# A nanobody against the helical face of a polyprenyl synthetase

The binder covers a mostly helical surface on a polyprenyl synthetase from *Luteimonas fraxinea*, possibly a single domain of the enzyme. Leucines, isoleucines, an alanine and a methionine form a hydrophobic patch, bordered by acidic and basic side chains.

Target sequence: MELEALLIAALREAGYGPDAIGSAMPRIIRIMQAEDVRIEMGRSLSRKEREYVRLQLELGLNVSEVVAGLQK

Starting nanobody (VHH): DVQLQESGGGLVQAGGSLRLSCAASGSVSGLIIMGWWRQAPGKEREFVARIYLGFDTRLADSVKGRFTISIDSAENTLALQMNRLKPEDTAVYYCFAVSDDDYWGQGTQVTVSS

Numbering is sequential along each chain, not by an antibody scheme. All structures and binding changes here are computed, not measured in a laboratory. Each variant is made from and compared with the working design, the best so far. Residues belong to the binder unless marked as the target's.

## The central helix and its acidic edge

The first variant is Ile32Trp + Tyr52His. Ile32 in CDR1 packs against target Ile28, Ile31 and Met32, while Tyr52 in CDR2 touches and hydrogen-bonds to target Asp36 and Met32, the latter through its backbone. The pair is computed to be unfavorable and yields no reliable pose. Tryptophan may crowd the helix, or histidine may fall short of the tyrosine's partners.

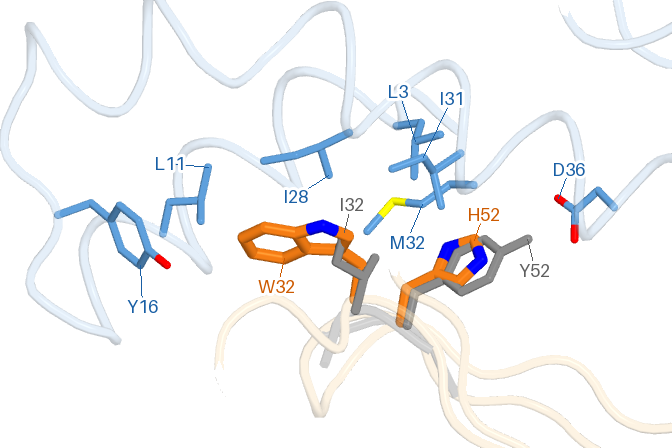
Ile32Trp + Tyr52His near target Ile28, Ile31, Met32 and Asp36, with old side chains gray, new ones orange and target residues blue. The close-ups each come from a single predicted structure, whose polar contacts are dashed; the text follows the consensus of the predictions, so the two can differ.

In Arg50Asn + Phe96Gln, the CDR2 arginine starts with a salt bridge to target Asp36, and the CDR3 phenylalanine lies against target Glu35 and Arg38. The calculation favors this variant, which becomes the working design. Asn50 only grazes the target and Arg58 loses its salt bridge to target Glu40, but Gln96 hydrogen-bonds to target Glu35 and Leu53 reaches target Ile28. An amide may suit this charged spot better than a ring, though neither substitution is tested alone.

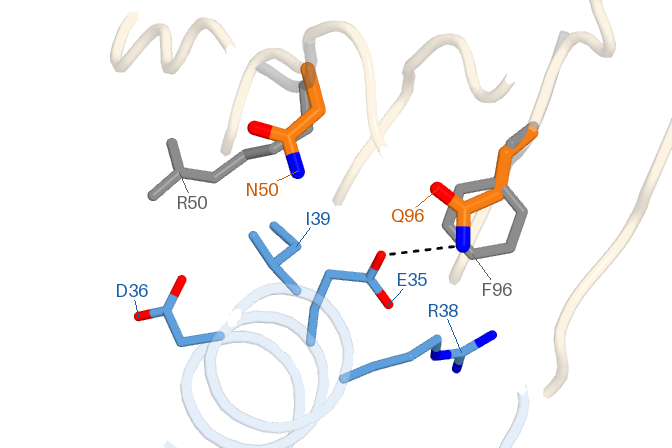
Arg50Asn + Phe96Gln beside target Glu35, Asp36, Arg38 and Ile39.

Tyr52Thr shortens a residue that now packs on target Met32, Glu35 and Asp36 and hydrogen-bonds to the last. Predicted binding is about unchanged, and the working design stays. Thr52 keeps only target Met32, which Ile33 now also touches, suggesting that the tyrosine's hydrogen bond is dispensable.

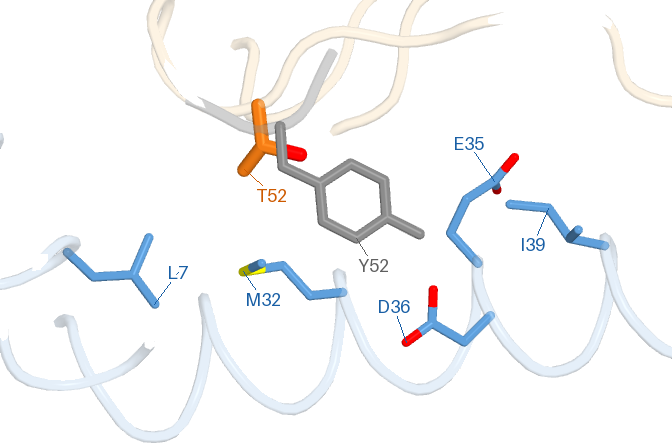
Tyr52Thr near target Met32, Glu35 and Asp36.

Ser99Asn alters a CDR3 residue that just brushes target Ile31. The calculation is indifferent, so serine stays. Asn99 skims target Arg27 and Ile31, probably too lightly to matter.

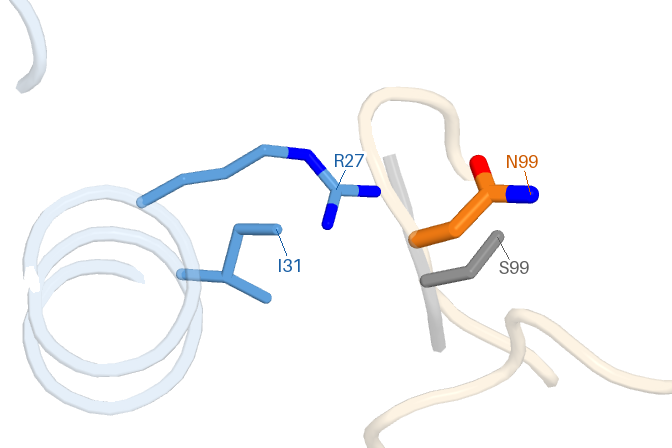
Ser99Asn beside target Arg27 and Ile31.

## The hydrophobic patch and the CDR3 contacts

Leu53Trp + Phe55Met + Val98Lys + Ser99Leu spans two loops. Leu53 sits against target Leu7, Ile28 and Met32, and Phe55 against target Ala10. Val98 and Ser99 graze target Ile31, the valine also target Glu35. The set is predicted to diminish binding sharply, with no dependable pose. Tryptophan may be too large for the leucine's niche, but any of the four could contribute.

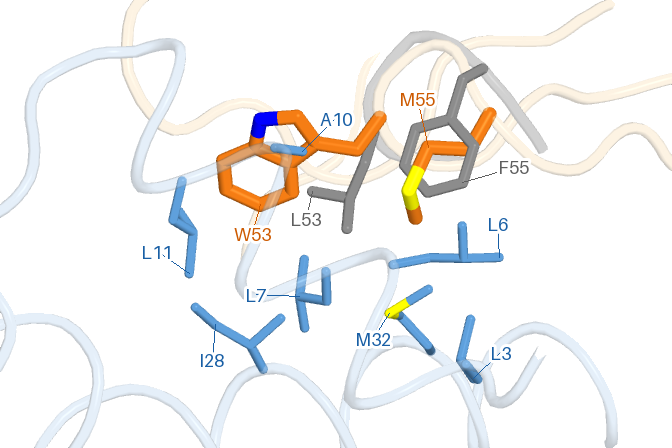
Leu53Trp and Phe55Met against target Leu7, Ala10, Ile28 and Met32.

Tyr52Thr + Asp102Arg combines the loss of the tyrosine's hydrogen bond to target Asp36 with a charge reversal in CDR3, where Asp102 pairs with target Arg38. The combination is expected to reduce affinity and is dropped. Arg102 forms a salt bridge with target Glu35 but lies against the like-charged target Arg38, and Leu53 leaves target Ile28 and Met32. Since Tyr52Thr alone is neutral, the arginine is the likely liability in this background.

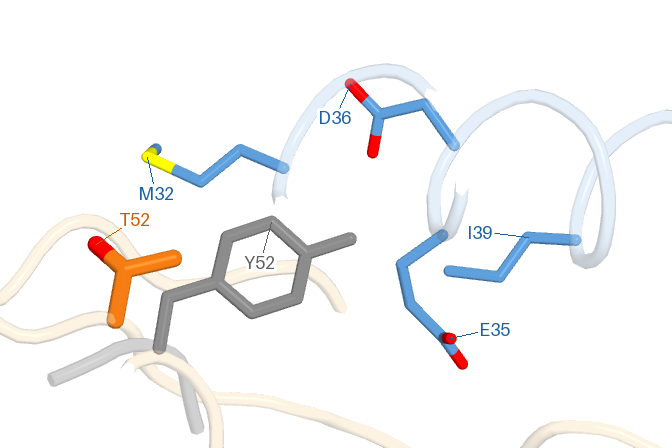
Tyr52Thr with target Met32, Glu35, Asp36 and Ile39.

Gln96Phe + Val98Ile replaces the hydrogen-bond partner of target Glu35 and enlarges a valine that grazes target Ile31 and Glu35. The calculation disfavors it. Both new side chains pack on target Glu35, and Leu53 again loses target Ile28 and Met32. Surrounding a carboxylate with hydrocarbon while removing its hydrogen bond is plausibly costly.

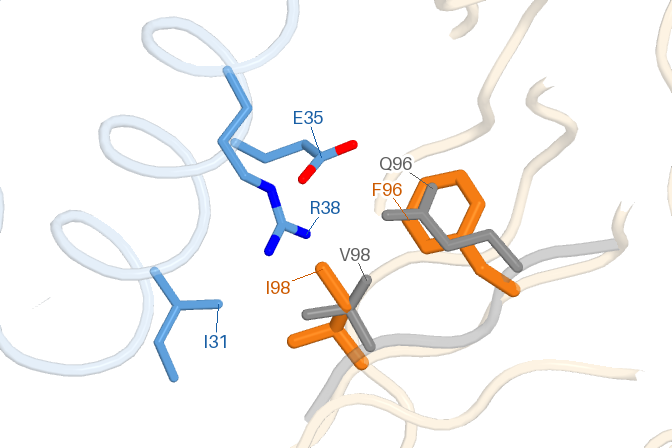
Gln96Phe + Val98Ile around target Ile31, Glu35 and Arg38.

Ser99Ala removes the hydroxyl from the serine that brushes target Ile31. No real change in affinity is expected, and it is not kept. Alanine makes the same faint contact, consistent with a peripheral position.

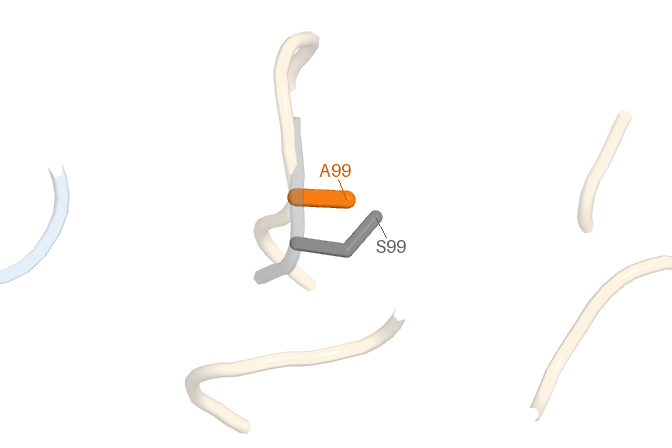
Ser99Ala, with no target residue close enough to be drawn.

## CDR1 and CDR2 across the helices

Ile32Tyr + Tyr52His + Leu53Phe + Asp102Tyr puts new rings at four sites. Ile32 packs on target Ile28 and Ile31, Tyr52 on target Met32, Glu35 and Asp36, and Leu53 on target Leu7, Ile28 and Met32; Asp102 pairs with target Arg38. This is computed to be strongly unfavorable, and no convincing complex forms. Crowding at positions 32 and 53 is one possible cause, the loss of polar bonds another.

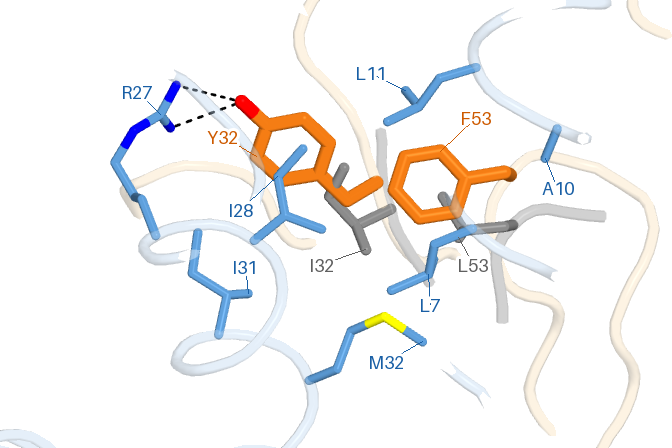
Ile32Tyr and Leu53Phe near target Leu7, Ile28, Ile31 and Met32.

Ile33His changes a CDR1 residue resting on target Ile31 and Glu35. By itself it is predicted to diminish binding greatly, leaving the pose uncertain. A flat, polar imidazole presumably cannot reproduce the close fit of a branched aliphatic side chain.

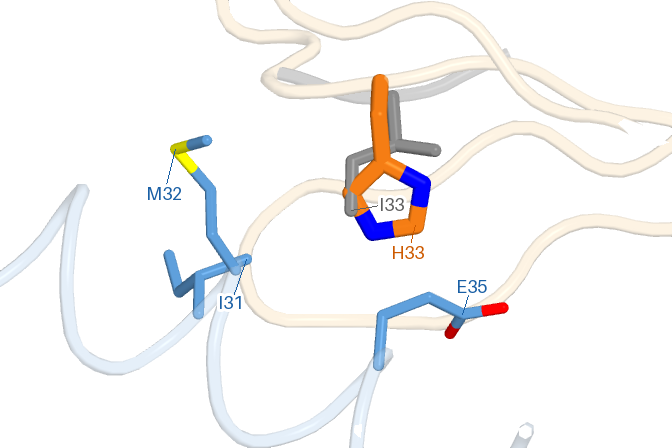
Ile33His beside target Ile31, Met32 and Glu35.

Next comes Asn50Asp + Leu53Phe + Asp56Tyr + Asp100Met. Asn50 skims target Glu35 and Ile39, Leu53 occupies the hydrophobic patch, Asp56 has no steady contact, and Asp100 in CDR3 pairs with target Arg27. The calculation heavily disfavors the set and finds no trustworthy pose. An acid near the target's acids, a ring at 53 or the lost salt bridge could each be responsible.

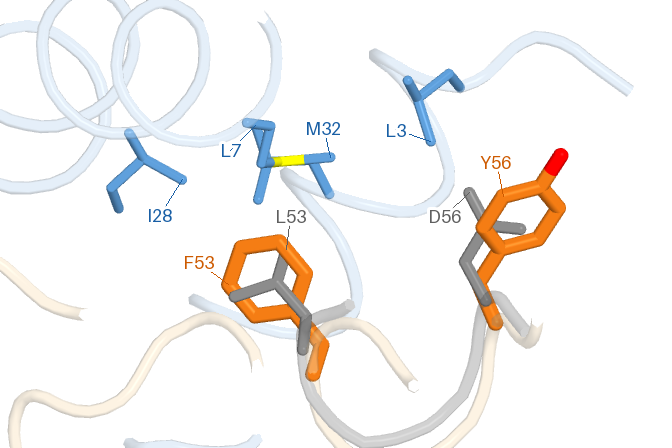
Leu53Phe and Asp56Tyr near target Leu3, Leu7, Ile28 and Met32, with the variant laid onto the earlier design's pose.

## The charged residues around target Glu35 and Asp36

Asn50Arg + Tyr52Thr + Gln96Leu + Asp102Arg replaces the lightly engaged Asn50 and the partners of target Asp36, Glu35 and Arg38, respectively. It is predicted to boost binding and becomes the working design. Arg50 regains its salt bridge to target Asp36 and, like Arg58, packs on target Ile39. Thr52 touches target Met32, Leu96 barely reaches target Glu35, and Arg102 pairs with that glutamate while still close to target Arg38.

Tyr52Thr + Asp102Arg is disfavored without the other two substitutions, so context matters. Perhaps Arg50 takes over target Asp36 from the tyrosine, while Leu96 leaves target Glu35 free for Arg102.

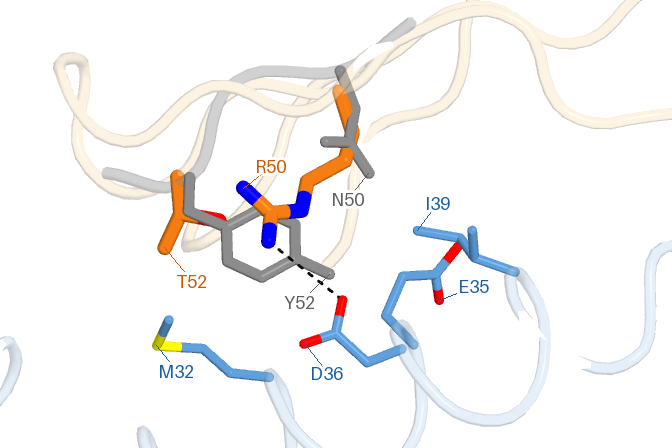
Asn50Arg and Tyr52Thr facing target Met32, Glu35, Asp36 and Ile39.

In Ser29Asn + Arg50Leu + Phe55Ile + Asp100Asn, the CDR1 serine grazes target Tyr16, Arg50 and Asp100 pair with target Asp36 and Arg27, and Phe55 covers target Leu3, Leu6, Leu7 and Ala10. Affinity is expected to fall steeply, and the model cannot place the variant with confidence. Removing both salt bridges may be too costly, although no substitution is isolated.

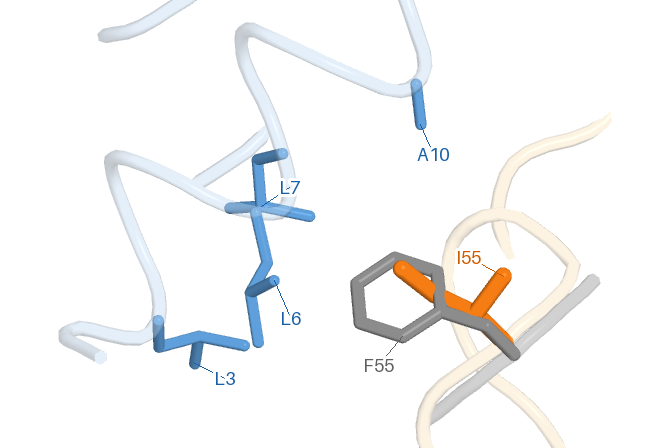
Phe55Ile near target Leu3, Leu6, Leu7 and Ala10, with the variant laid onto the earlier design's pose.

## The N-terminal helix and the rim

Phe55Val trims the CDR2 ring lying over target Leu3, Leu6, Leu7 and Ala10. This is computed to be favorable and is carried forward. Val55 retains target Leu6 and Ala10, and Leu53 recovers its contact with target Ile28. The smaller side chain may let the loop settle more closely into the patch.

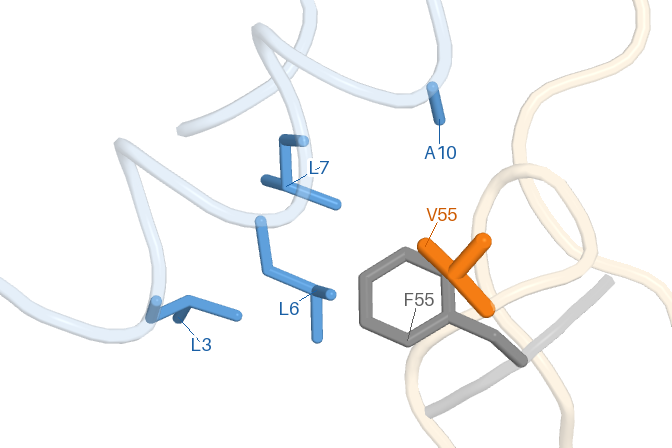
Phe55Val against target Leu3, Leu6, Leu7 and Ala10.

Asp100Gly removes the side chain paired with target Arg27. The calculation finds little difference, so aspartate remains. Gly100 hardly touches the target, but the Ser99 backbone now hydrogen-bonds to target Arg27, which may compensate.

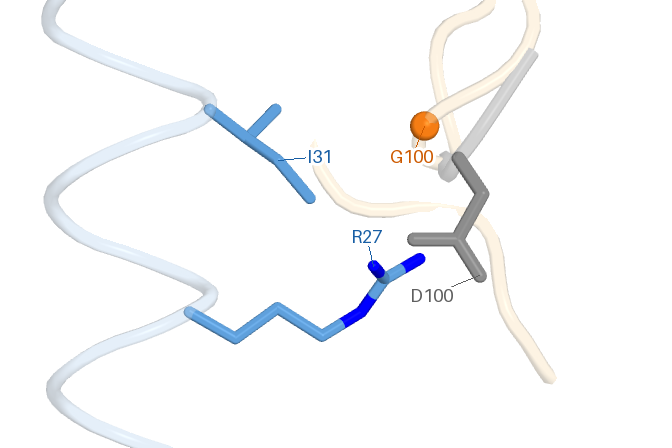
Asp100Gly beside target Arg27 and Ile31.

Leu53Ile + Arg58Phe alters two CDR2 residues. Leu53 packs on target Leu7, Leu11 and Ile28, while Arg58 forms salt bridges with target Asp36 and Glu40 and rests on target Ile39. The pair is expected to reduce affinity greatly. Ile53 only brushes target Ala10, Phe58 keeps just target Ile39, and Ile33, Val55 and Asp56 lose contacts too. Both poorer packing and missing charge pairs probably contribute.

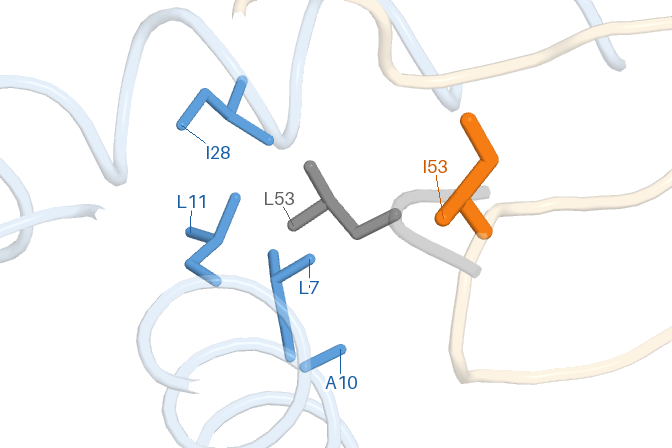
Leu53Ile near target Leu7, Ala10, Leu11 and Ile28.

## What the target wants

The best design overall is the Phe55Val variant, which differs from the start by Tyr52Thr + Phe55Val + Phe96Leu + Asp102Arg. It is computed to be far more favorable than the start, with a confidently modelled interface.

Final sequence: DVQLQESGGGLVQAGGSLRLSCAASGSVSGLIIMGWWRQAPGKEREFVARITLGVDTRLADSVKGRFTISIDSAENTLALQMNRLKPEDTAVYYCLAVSDDRYWGQGTQVTVSS

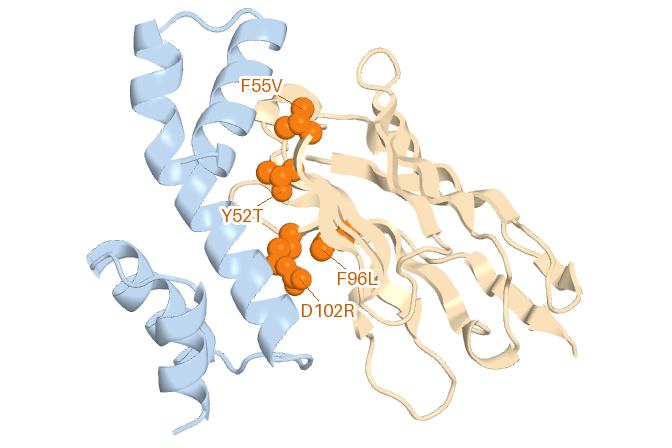
The final complex, with the target pale blue, the binder pale orange and side chains that differ from the start as orange spheres.

The predictions favor aliphatic side chains on the hydrophobic patch: Ile32 and Ile33 on the helix bearing target Ile31, Leu53 among target Leu7, Leu11 and Ile28, and a compact Val55 over target Leu6 and Ala10. Framework Trp37 and Phe47, never varied, pack on target Ile39.

At the acidic edge, the favored arrangement has Arg50 and Arg58 facing target Asp36 and Glu40. Arg102 pairs with target Glu35, but is favored only in the company of Arg50, Thr52 and Leu96. Position 99 tolerates small side chains, and position 100 accepts glycine.

The calculations argue against histidine at 33. Rings at 32 or 53 and the loss of Arg58 also look worth avoiding, though these are seen only in combination with other substitutions.